Tuning a nanobody against a Cryobacterium enzyme

The target was a mycothiol-dependent enzyme of the maleylpyruvate isomerase family, from an unclassified Cryobacterium. Its binding site combined a helical surface bearing several acidic side chains with the loops around it. All structures and outcomes described here were predicted by computation, and none was measured in an experiment.

Target sequence: MDFLTELHSLTGHFEADIRSTDLSKSTAALRWSGLDLVAHLGEVHRWAAEVVRTGHRAGRENVPQLDGDPTEWYSRSRGELLDLLDRTDPAKPVWTHQRSQRTARYWHRRQTHETLVHLWDLRSVTDASAAAPAEASPALWVDTVDELFEVFATKRAEQEGVSLPAPLRIIATDHRRTWTIHPDFSCEPVAVGRRGAAVTGTAGDLALFAWGRLAPASDRLRVDGDASVVDVFRRARIRP

Starting nanobody: EVQLVESGGGLVQAGGSLRLSCVASGISLLNRRQAWYRQPPGNERDWVATIIQELAYYADSVKGRFTVSRDNAKNTLYLQMNSLEPEDTATYYCWDFSRRIWGQGTLVTVSS

Predicted starting complex, target first:
């Protein structure tokens, strides 16, 4: 999957959508203002660029913050990130959240999924029932779920002292992927066992669910088995 | 150990003023971004104001009446609320974006 090409596309759509969004209104899931969302994503882009440029972990307070017009500032943030990533060897050693992937290529993937989920957040300002952005293929949405469990979930679950009461299966209808999430939030990318609960939906809706954007009660999801497992999963502080 | 504690709320007549404080402990507010949100009775939490470095941004409903500021030496975020209206009645929360934490809230009631 060419994450850098996806990042160019998704940041372009985010930028365009800013112009048609009332930034004083709140995102549906995070309940942040659109302004706070734009400030956040632009900050994250600049922070990622600083980490890739220096190779070292950076503080968010050390990157330029929103100043003046939000659209123009985001456009500059996007441009700085994309220009840097386009010119940087993907194999360059850099700090990342993932010890097994300590190269610039990691940031292509990380920034792609950061942008994709926040593209939904931005659209949710206008429509709380917004569909998963169709700009992303089912395969890209599958990787959005994969990233959560590969990079963040187990470490955060350990830090927070949380576990599932039983396994959770996540079953895509528009892709062959199934995930089995164990009580410690470790993940197998196949169906294992039948205990606990299952959540079925499109890859996009499953990614929104996994990232805490789409509620289990939504008619876009089918929940089978022990619903308390799904409730614990939803409330777990496993997301960056 | 990380805590945000709001204070300064109360009952006030329409047209009156209040100053809310949010004292941080266990975290420095010298990071770049904090906000005030409010939750009117029976409603969802709404954005009020965000401070980024020395710049402030406001919801349209409060522009010209509210001022957000930060005292770095006291590790305190402020919201000066002037020309209060009954529609400003809400529980006011401070929010820190870096730690994604809320304060406990302080109630403001504006009587007509």
């Amino acid at each position: 999957m060419d994450f850098l090409t996806e990042l160019h596309s998704l940041t372009g759509h985010f930028e365009a959508d800013i112009r048609s969004t009332d930034l004083s209104k709140s995102t549906a899931a995070l309940r942040w203002s659109g302004l706070d969302l734009v400030a956040h994503l632009g900050e994250v882009h600049r922070w990622a660029a600083e980490v890739v440029r220096t190779g070292h972990r950076a503080g968010r307070e050390n990157v330029p913050q929103l100043d003046g017009d939000p659209t123009e500032w985001y456009s500059r943030s996007r441009g700085e990130l994309l220009d840097l990533l386009d010119r940087t060897d993907p194999a360059k050693p850099v700090w990342t959240h993932q010890r097994s992937q300590r190269t610039a290529r990691y940031w292509h993937r990380r920034q792609t999924h950061e942008t994709l989920v926040h593209l939904w957040d931005l659209r949710s300002v206008t429509d709380a029932s917004a569909a998963a952005p169709a700009e992303a293929s089912p395969a890209l949405w599958v990787d959005t779920v994969d990233e959560l469990f590969e990079v963040f979930a187990t470490k955060r679950a350990e830090q927070e002292g949380v576990s599932l009461p039983a396994p959770l299966r996540i079953i895509a209808t528009d892709h062959r992927r199934t995930w089995t999430i164990h009580p410690d939030f470790s993940c197998e990318p196949v169906a294992v066992g039948r205990r606990g609960a299952a959540v079925t939906g499109t890859a996009g809706d499953l990614a929104l669910f996994a990232w805490g954007r789409l509620a289990p009660a939504s008619d876009r999801l089918r929940v089978d088995g022990d619903a308390s497992v799904v409730d614990v999963f939803r409330r777990a502080r496993i997301r960056p | 150990e990380v805590q945000l504690v709001e204070s300064g709320g109360g009952l006030v007549q329409a047209g009156g003023s209040l100053r809310l404080s949010c004292v941080a402990s266990g975290i420095s507010l010298l990071n770049r971004r904090q906000a005030w949100y409010r939750q009117p009775p029976g409603n969802e939490r709404d954005w009020v104001a965000t401070i980024i470095q020395e710049l402030a941004y406001y919801a349209d409903s409060v522009k010209g009446r509210f001022t957000v500021s930060r005292d770095n030496a006291k590790n305190t975020l402020y919201l000066q609320m002037n020309s209060l209206e009954p529609e400003d009645t809400a529980t006011y929360y401070c929010w820190d974006f870096s730690r994604r934490i809320w304060g406990q809230g302080t109630l403001v009631t504006v009587s007509s």

Residues are numbered sequentially along each chain, without an antibody numbering scheme. In the starting model, the nanobody's Arg33 and Thr50 faced the target helix carrying Asp36 and Glu43. Much of CDR2 lay along the target loop from Gln65 to Asp67, while framework and CDR3 side chains met target Arg31, Trp32 and Ser33. Each step was made on the current lead, the best design so far, and compared with it.

The first step, I52V in CDR2, increased predicted affinity. Valine kept isoleucine's packing against target Gln65 and Leu66 with one carbon fewer. Nearby, binder Arg33 traded a hydrogen bond to the backbone of target Asp36 for a salt bridge with its side chain, and lost contact with target His40. Binder Thr50 reached target Leu35, and binder Tyr57 gained a hydrogen bond to the backbone of target Gly68. The smaller side chain may have let its neighbours settle more favorably. This variant became the current lead.

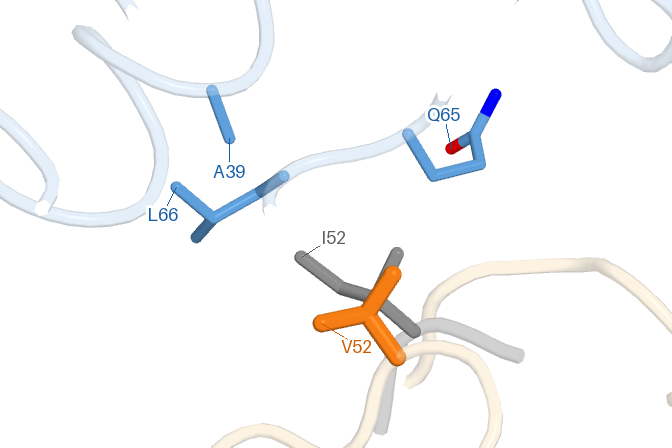
I52V beside target Ala39, Gln65 and Leu66, with the old side chain in gray, the new one in orange and target residues in blue. Each close-up shows one of several predicted models, with close polar atoms joined by dashes; the text goes by what most predictions agree on, which may be fewer bonds.

Next came Q53N, L55V and Y57A, which together were predicted to weaken binding greatly. The original CDR2 side chains had covered target Leu35 and the stretch from Gln65 to Gly68. All three replacements were shorter, but the variant could not be placed reliably on the target, and no single substitution could be blamed. The lead was unchanged.

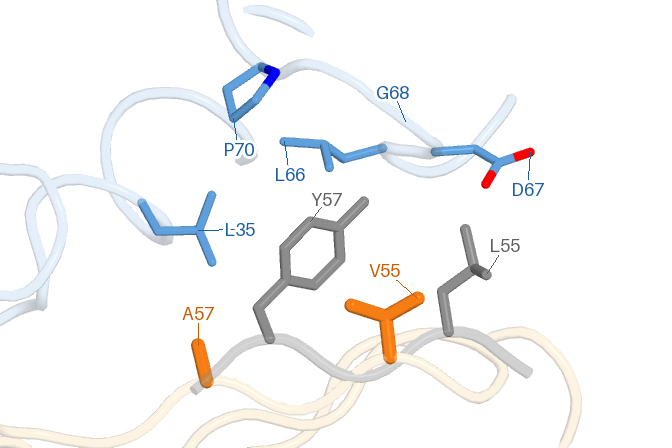
Y57A and L55V with target Leu35, Leu66, Asp67 and Gly68.

With Y57A alone, predicted affinity decreased sharply. Tyrosine had rested against target Leu35 and Leu66 and hydrogen bonded to the Gly68 backbone, whereas alanine only grazed Leu35. Binder Trp47 and Thr50 also lost their packing against that leucine, although Trp47 gained a hydrogen bond to target Asp36. In this background, removing the ring apparently left a hydrophobic patch poorly covered, and the substitution was dropped.

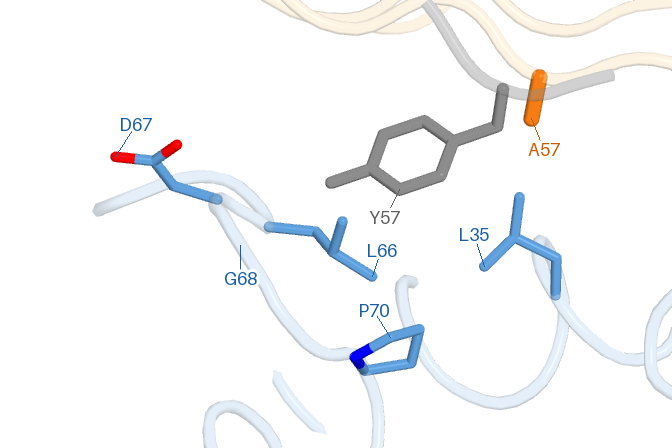
Y57A with target Leu35, Leu66 and Gly68.

Combining L55V and Y57A with S98L and R100S in CDR3 was also predicted to weaken binding substantially. Binder Leu98 found new packing against target Arg60 and Glu61, and binder Asp60 formed a salt bridge with target Lys25. However, the shortened side chains at positions 55 and 100 let go of target Asp67 and Trp32, binder Gln53 left target Gln65, and target Leu35 was again largely uncovered. The losses seemed to outweigh the gains, and the lead stayed.

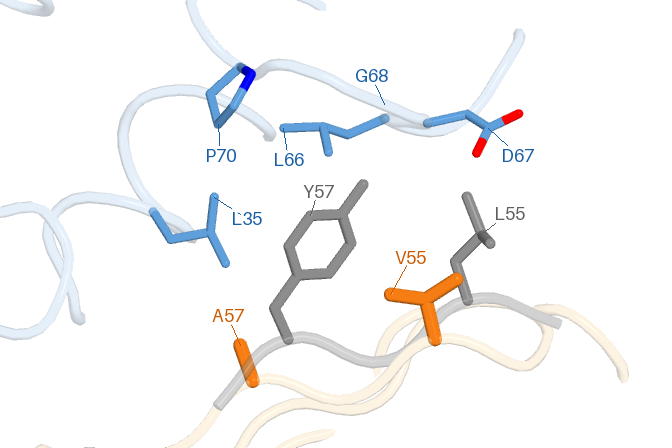
Y57A and L55V near target Leu35 and the loop residues Leu66, Asp67 and Gly68.

The following step, R33P, T50G, Y57V and R100Y, brought a large decrease in predicted affinity and was not kept. No dependable binding pose emerged. Among other things, the set removed binder Arg33's salt bridges to target Asp36 and Glu43, and binder Thr50's hydrogen bond to the same aspartate. Neither proline nor glycine has a side chain able to replace these, though the four effects could not be separated.

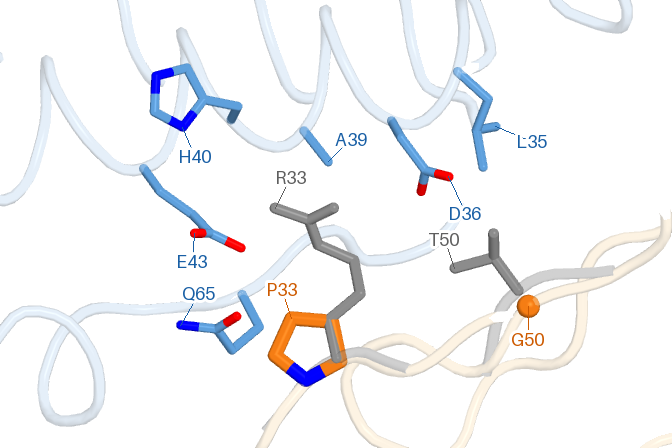
R33P and T50G laid onto the earlier design's pose, with target Leu35, Asp36, Ala39 and Glu43.

R33P with V52F and Y57F was predicted to weaken binding severely, so the lead held. Besides losing the arginine's charge, this variant put a bulky ring where valine had met target Gln65 and Leu66, and removed the hydroxyl from binder Tyr57. Any of these might have contributed, but the modelled complex was too uncertain to tell.

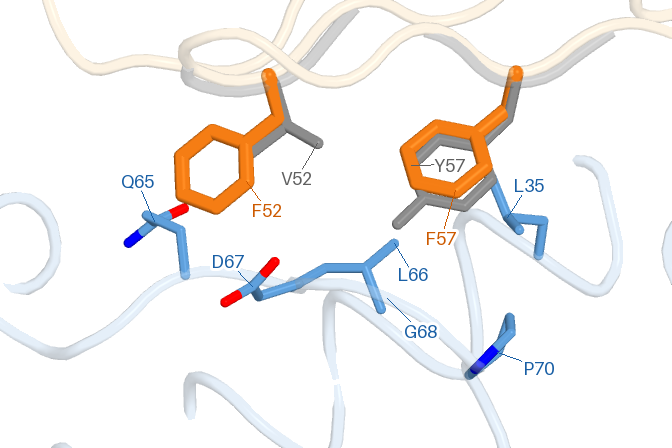
Y57F and V52F overlaid on the earlier design's pose, with target Leu35, Gln65, Leu66 and Gly68.

When R33I was tried by itself, predicted affinity decreased steeply. Arginine had bridged target Asp36 and Glu43 while lying against Ala39, and the isoleucine variant had no well-defined pose. A hydrophobic side chain cannot pair with carboxylates, which suggested that those salt bridges helped anchor the nanobody. Arginine was retained.

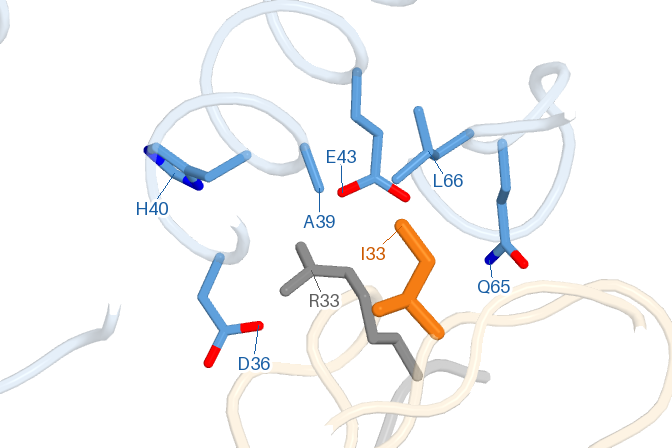
R33I with target Asp36, Ala39, His40 and Glu43.

The next set, Q53N, E54S and R100A, was predicted to strengthen binding. Where binder Gln53 had leaned on target Gln65, the shorter asparagine hydrogen bonded to the backbone of target Leu66. Binder position 54 made no lasting contact before or after, though shedding a negative charge near target Asp67 may have helped. Binder Ala100 gave up contact with target Trp32, and binder Tyr37 lost its interactions with target Trp32, Ser33 and Asp36. The contacts therefore explained the gain only in part. All three substitutions entered the current lead.

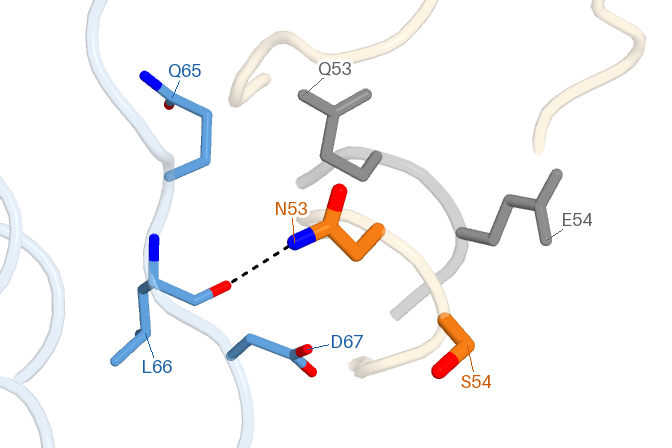
Q53N and E54S with target Gln65, Leu66 and Asp67.

On this lead, R33G greatly decreased predicted affinity and was discarded. Glycine left nothing to reach target Asp36, Ala39 or Glu43, and the model found no convincing placement. Since both a bulky hydrophobe and the smallest residue had fared badly, the likely cause was the missing arginine rather than crowding.

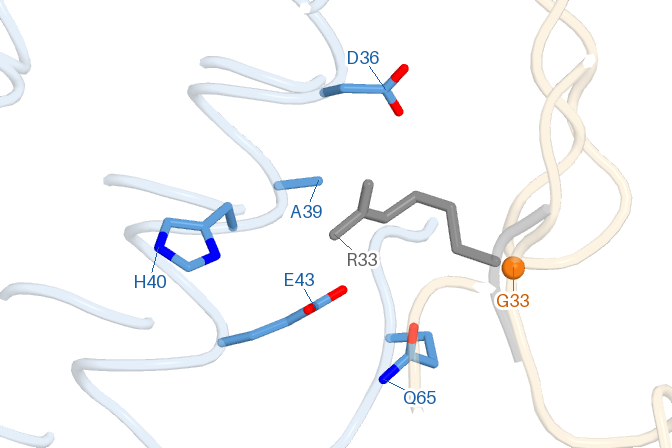
R33G laid onto the earlier design's pose, with target Asp36, Ala39 and Glu43.

A step combining R33K, N53D, Y58D and S98P was predicted to weaken binding markedly. Its pose was unreliable, leaving only chemistry as a guide. Lysine kept the positive charge but lacked arginine's broad guanidinium group, which is well suited to spanning two carboxylates. The aspartates added negative charge near an already acidic site, and proline constrained CDR3. These effects were not separable, and none of the four was kept.

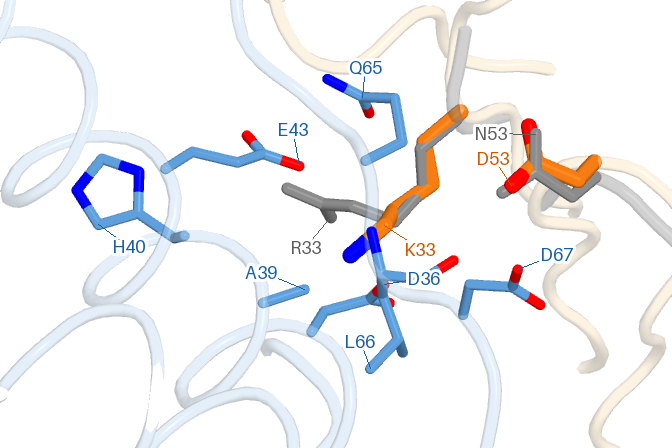
R33K and N53D overlaid on the earlier design's pose, with target Asp36, Glu43, Leu66 and Asp67.

R33S followed, and predicted affinity again decreased by a wide margin. Serine is polar, but it was probably too short, as well as uncharged, to stand in for arginine between target Asp36 and Glu43. No trustworthy pose was obtained, and the lead remained.

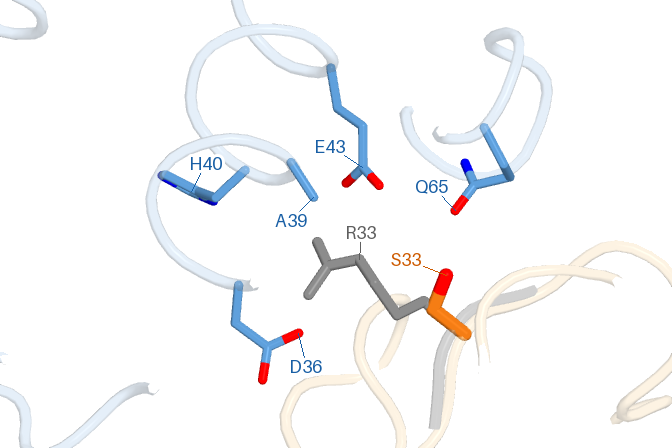
R33S laid onto the earlier design's pose, with target Asp36, His40 and Glu43.

The substitution N53R was predicted to weaken binding considerably. Arginine lost the hydrogen bond to the backbone of target Leu66 and merely brushed Gln65. Binder Tyr37 regained its contacts with target Trp32, Ser33 and Asp36, without making up the difference. A short amide seemed to fit this loop better than a long charged side chain, and asparagine stayed.

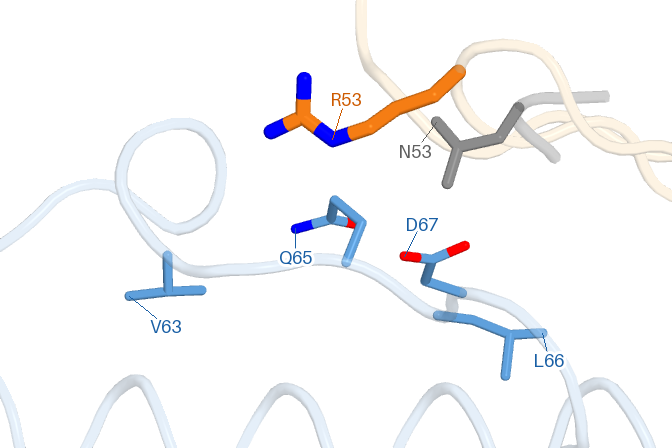
N53R with target Val63, Gln65, Leu66 and Asp67.

With S98L alone, predicted affinity increased. Serine had made no stable contact, whereas leucine lay against target Arg60 and Glu61, whose side chains offer nonpolar carbons beneath their charged tips. The same packing had appeared in the fourth step, where the accompanying substitutions presumably masked its benefit. Leu98 joined the current lead.

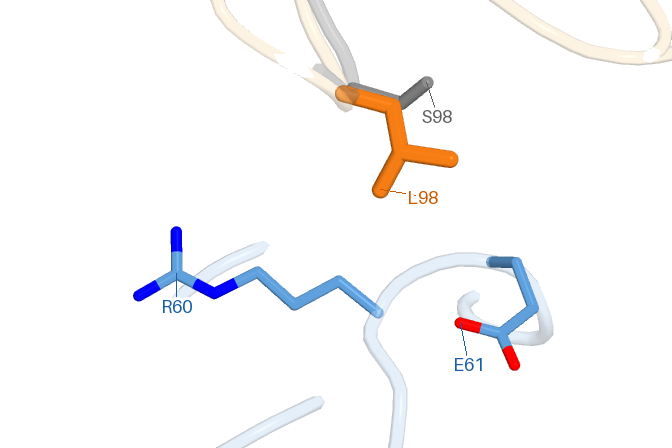
S98L with target Arg60 and Glu61.

Then L30K, Q34V, L55V and Y57A were made together and were predicted to strengthen binding, giving a new lead. Neither CDR1 position held a contact before or after. Binder Leu55 had touched only target Asp67, but valine also reached Leu35 and Gly68. Binder Ala57 maintained the packing against target Leu35, by then the tyrosine's only contact. Binder Asn53 added packing against target Asp67 and a hydrogen bond to the Gln65 backbone, and binder Tyr37 bonded to the backbone of target Arg31. The two small side chains may have let CDR2 sit closer here, keeping target Leu35 covered. The contacts did not reveal which other substitutions made this possible.

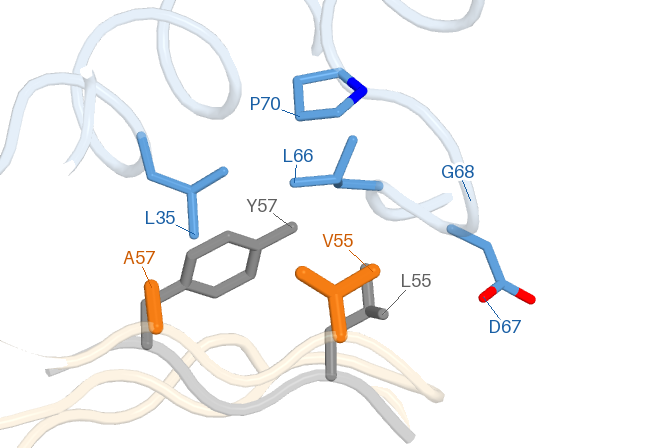
L55V and Y57A with target Leu35, Leu66, Asp67 and Gly68.

This last lead was the best design overall, with a predicted affinity far above that of the start and a confidently modelled interface. It carried L30K, Q34V, I52V, Q53N, E54S, L55V, Y57A, S98L and R100A.

Final nanobody: EVQLVESGGGLVQAGGSLRLSCVASGISLKNRRVAWYRQPPGNERDWVATIVNSVAAYADSVKGRFTVSRDNAKNTLYLQMNSLEPEDTATYYCWDFLRAIWGQGTLVTVSS

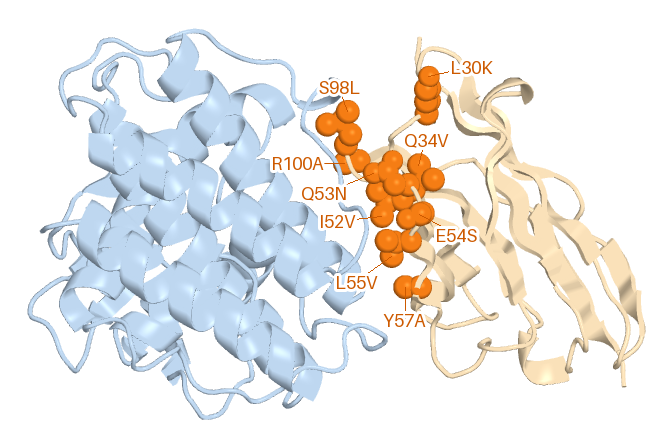
The whole final complex, with the target in pale blue, the binder in pale orange and side chains that differ from the start as orange spheres.

Taken together, the predictions favored a binder with arginine at position 33, paired with target Asp36 and Glu43, alongside a hydrogen bond from its Thr50 to that aspartate. They favored compact CDR2 residues against the target's Gln65 to Gly68 loop, with valine at 52 and a backbone-binding asparagine at 53, and a leucine at 98 against target Arg60 and Glu61. In the final model, the framework's Glu44 and Asp46 paired with target Arg31 and its Asp60 with target Lys25, while binder Trp47 and Phe97 supplied aromatic packing, although none of these was varied. The predictions argued against replacing binder Arg33, placing arginine at 53, or shrinking position 57 in any background where that left target Leu35 uncovered.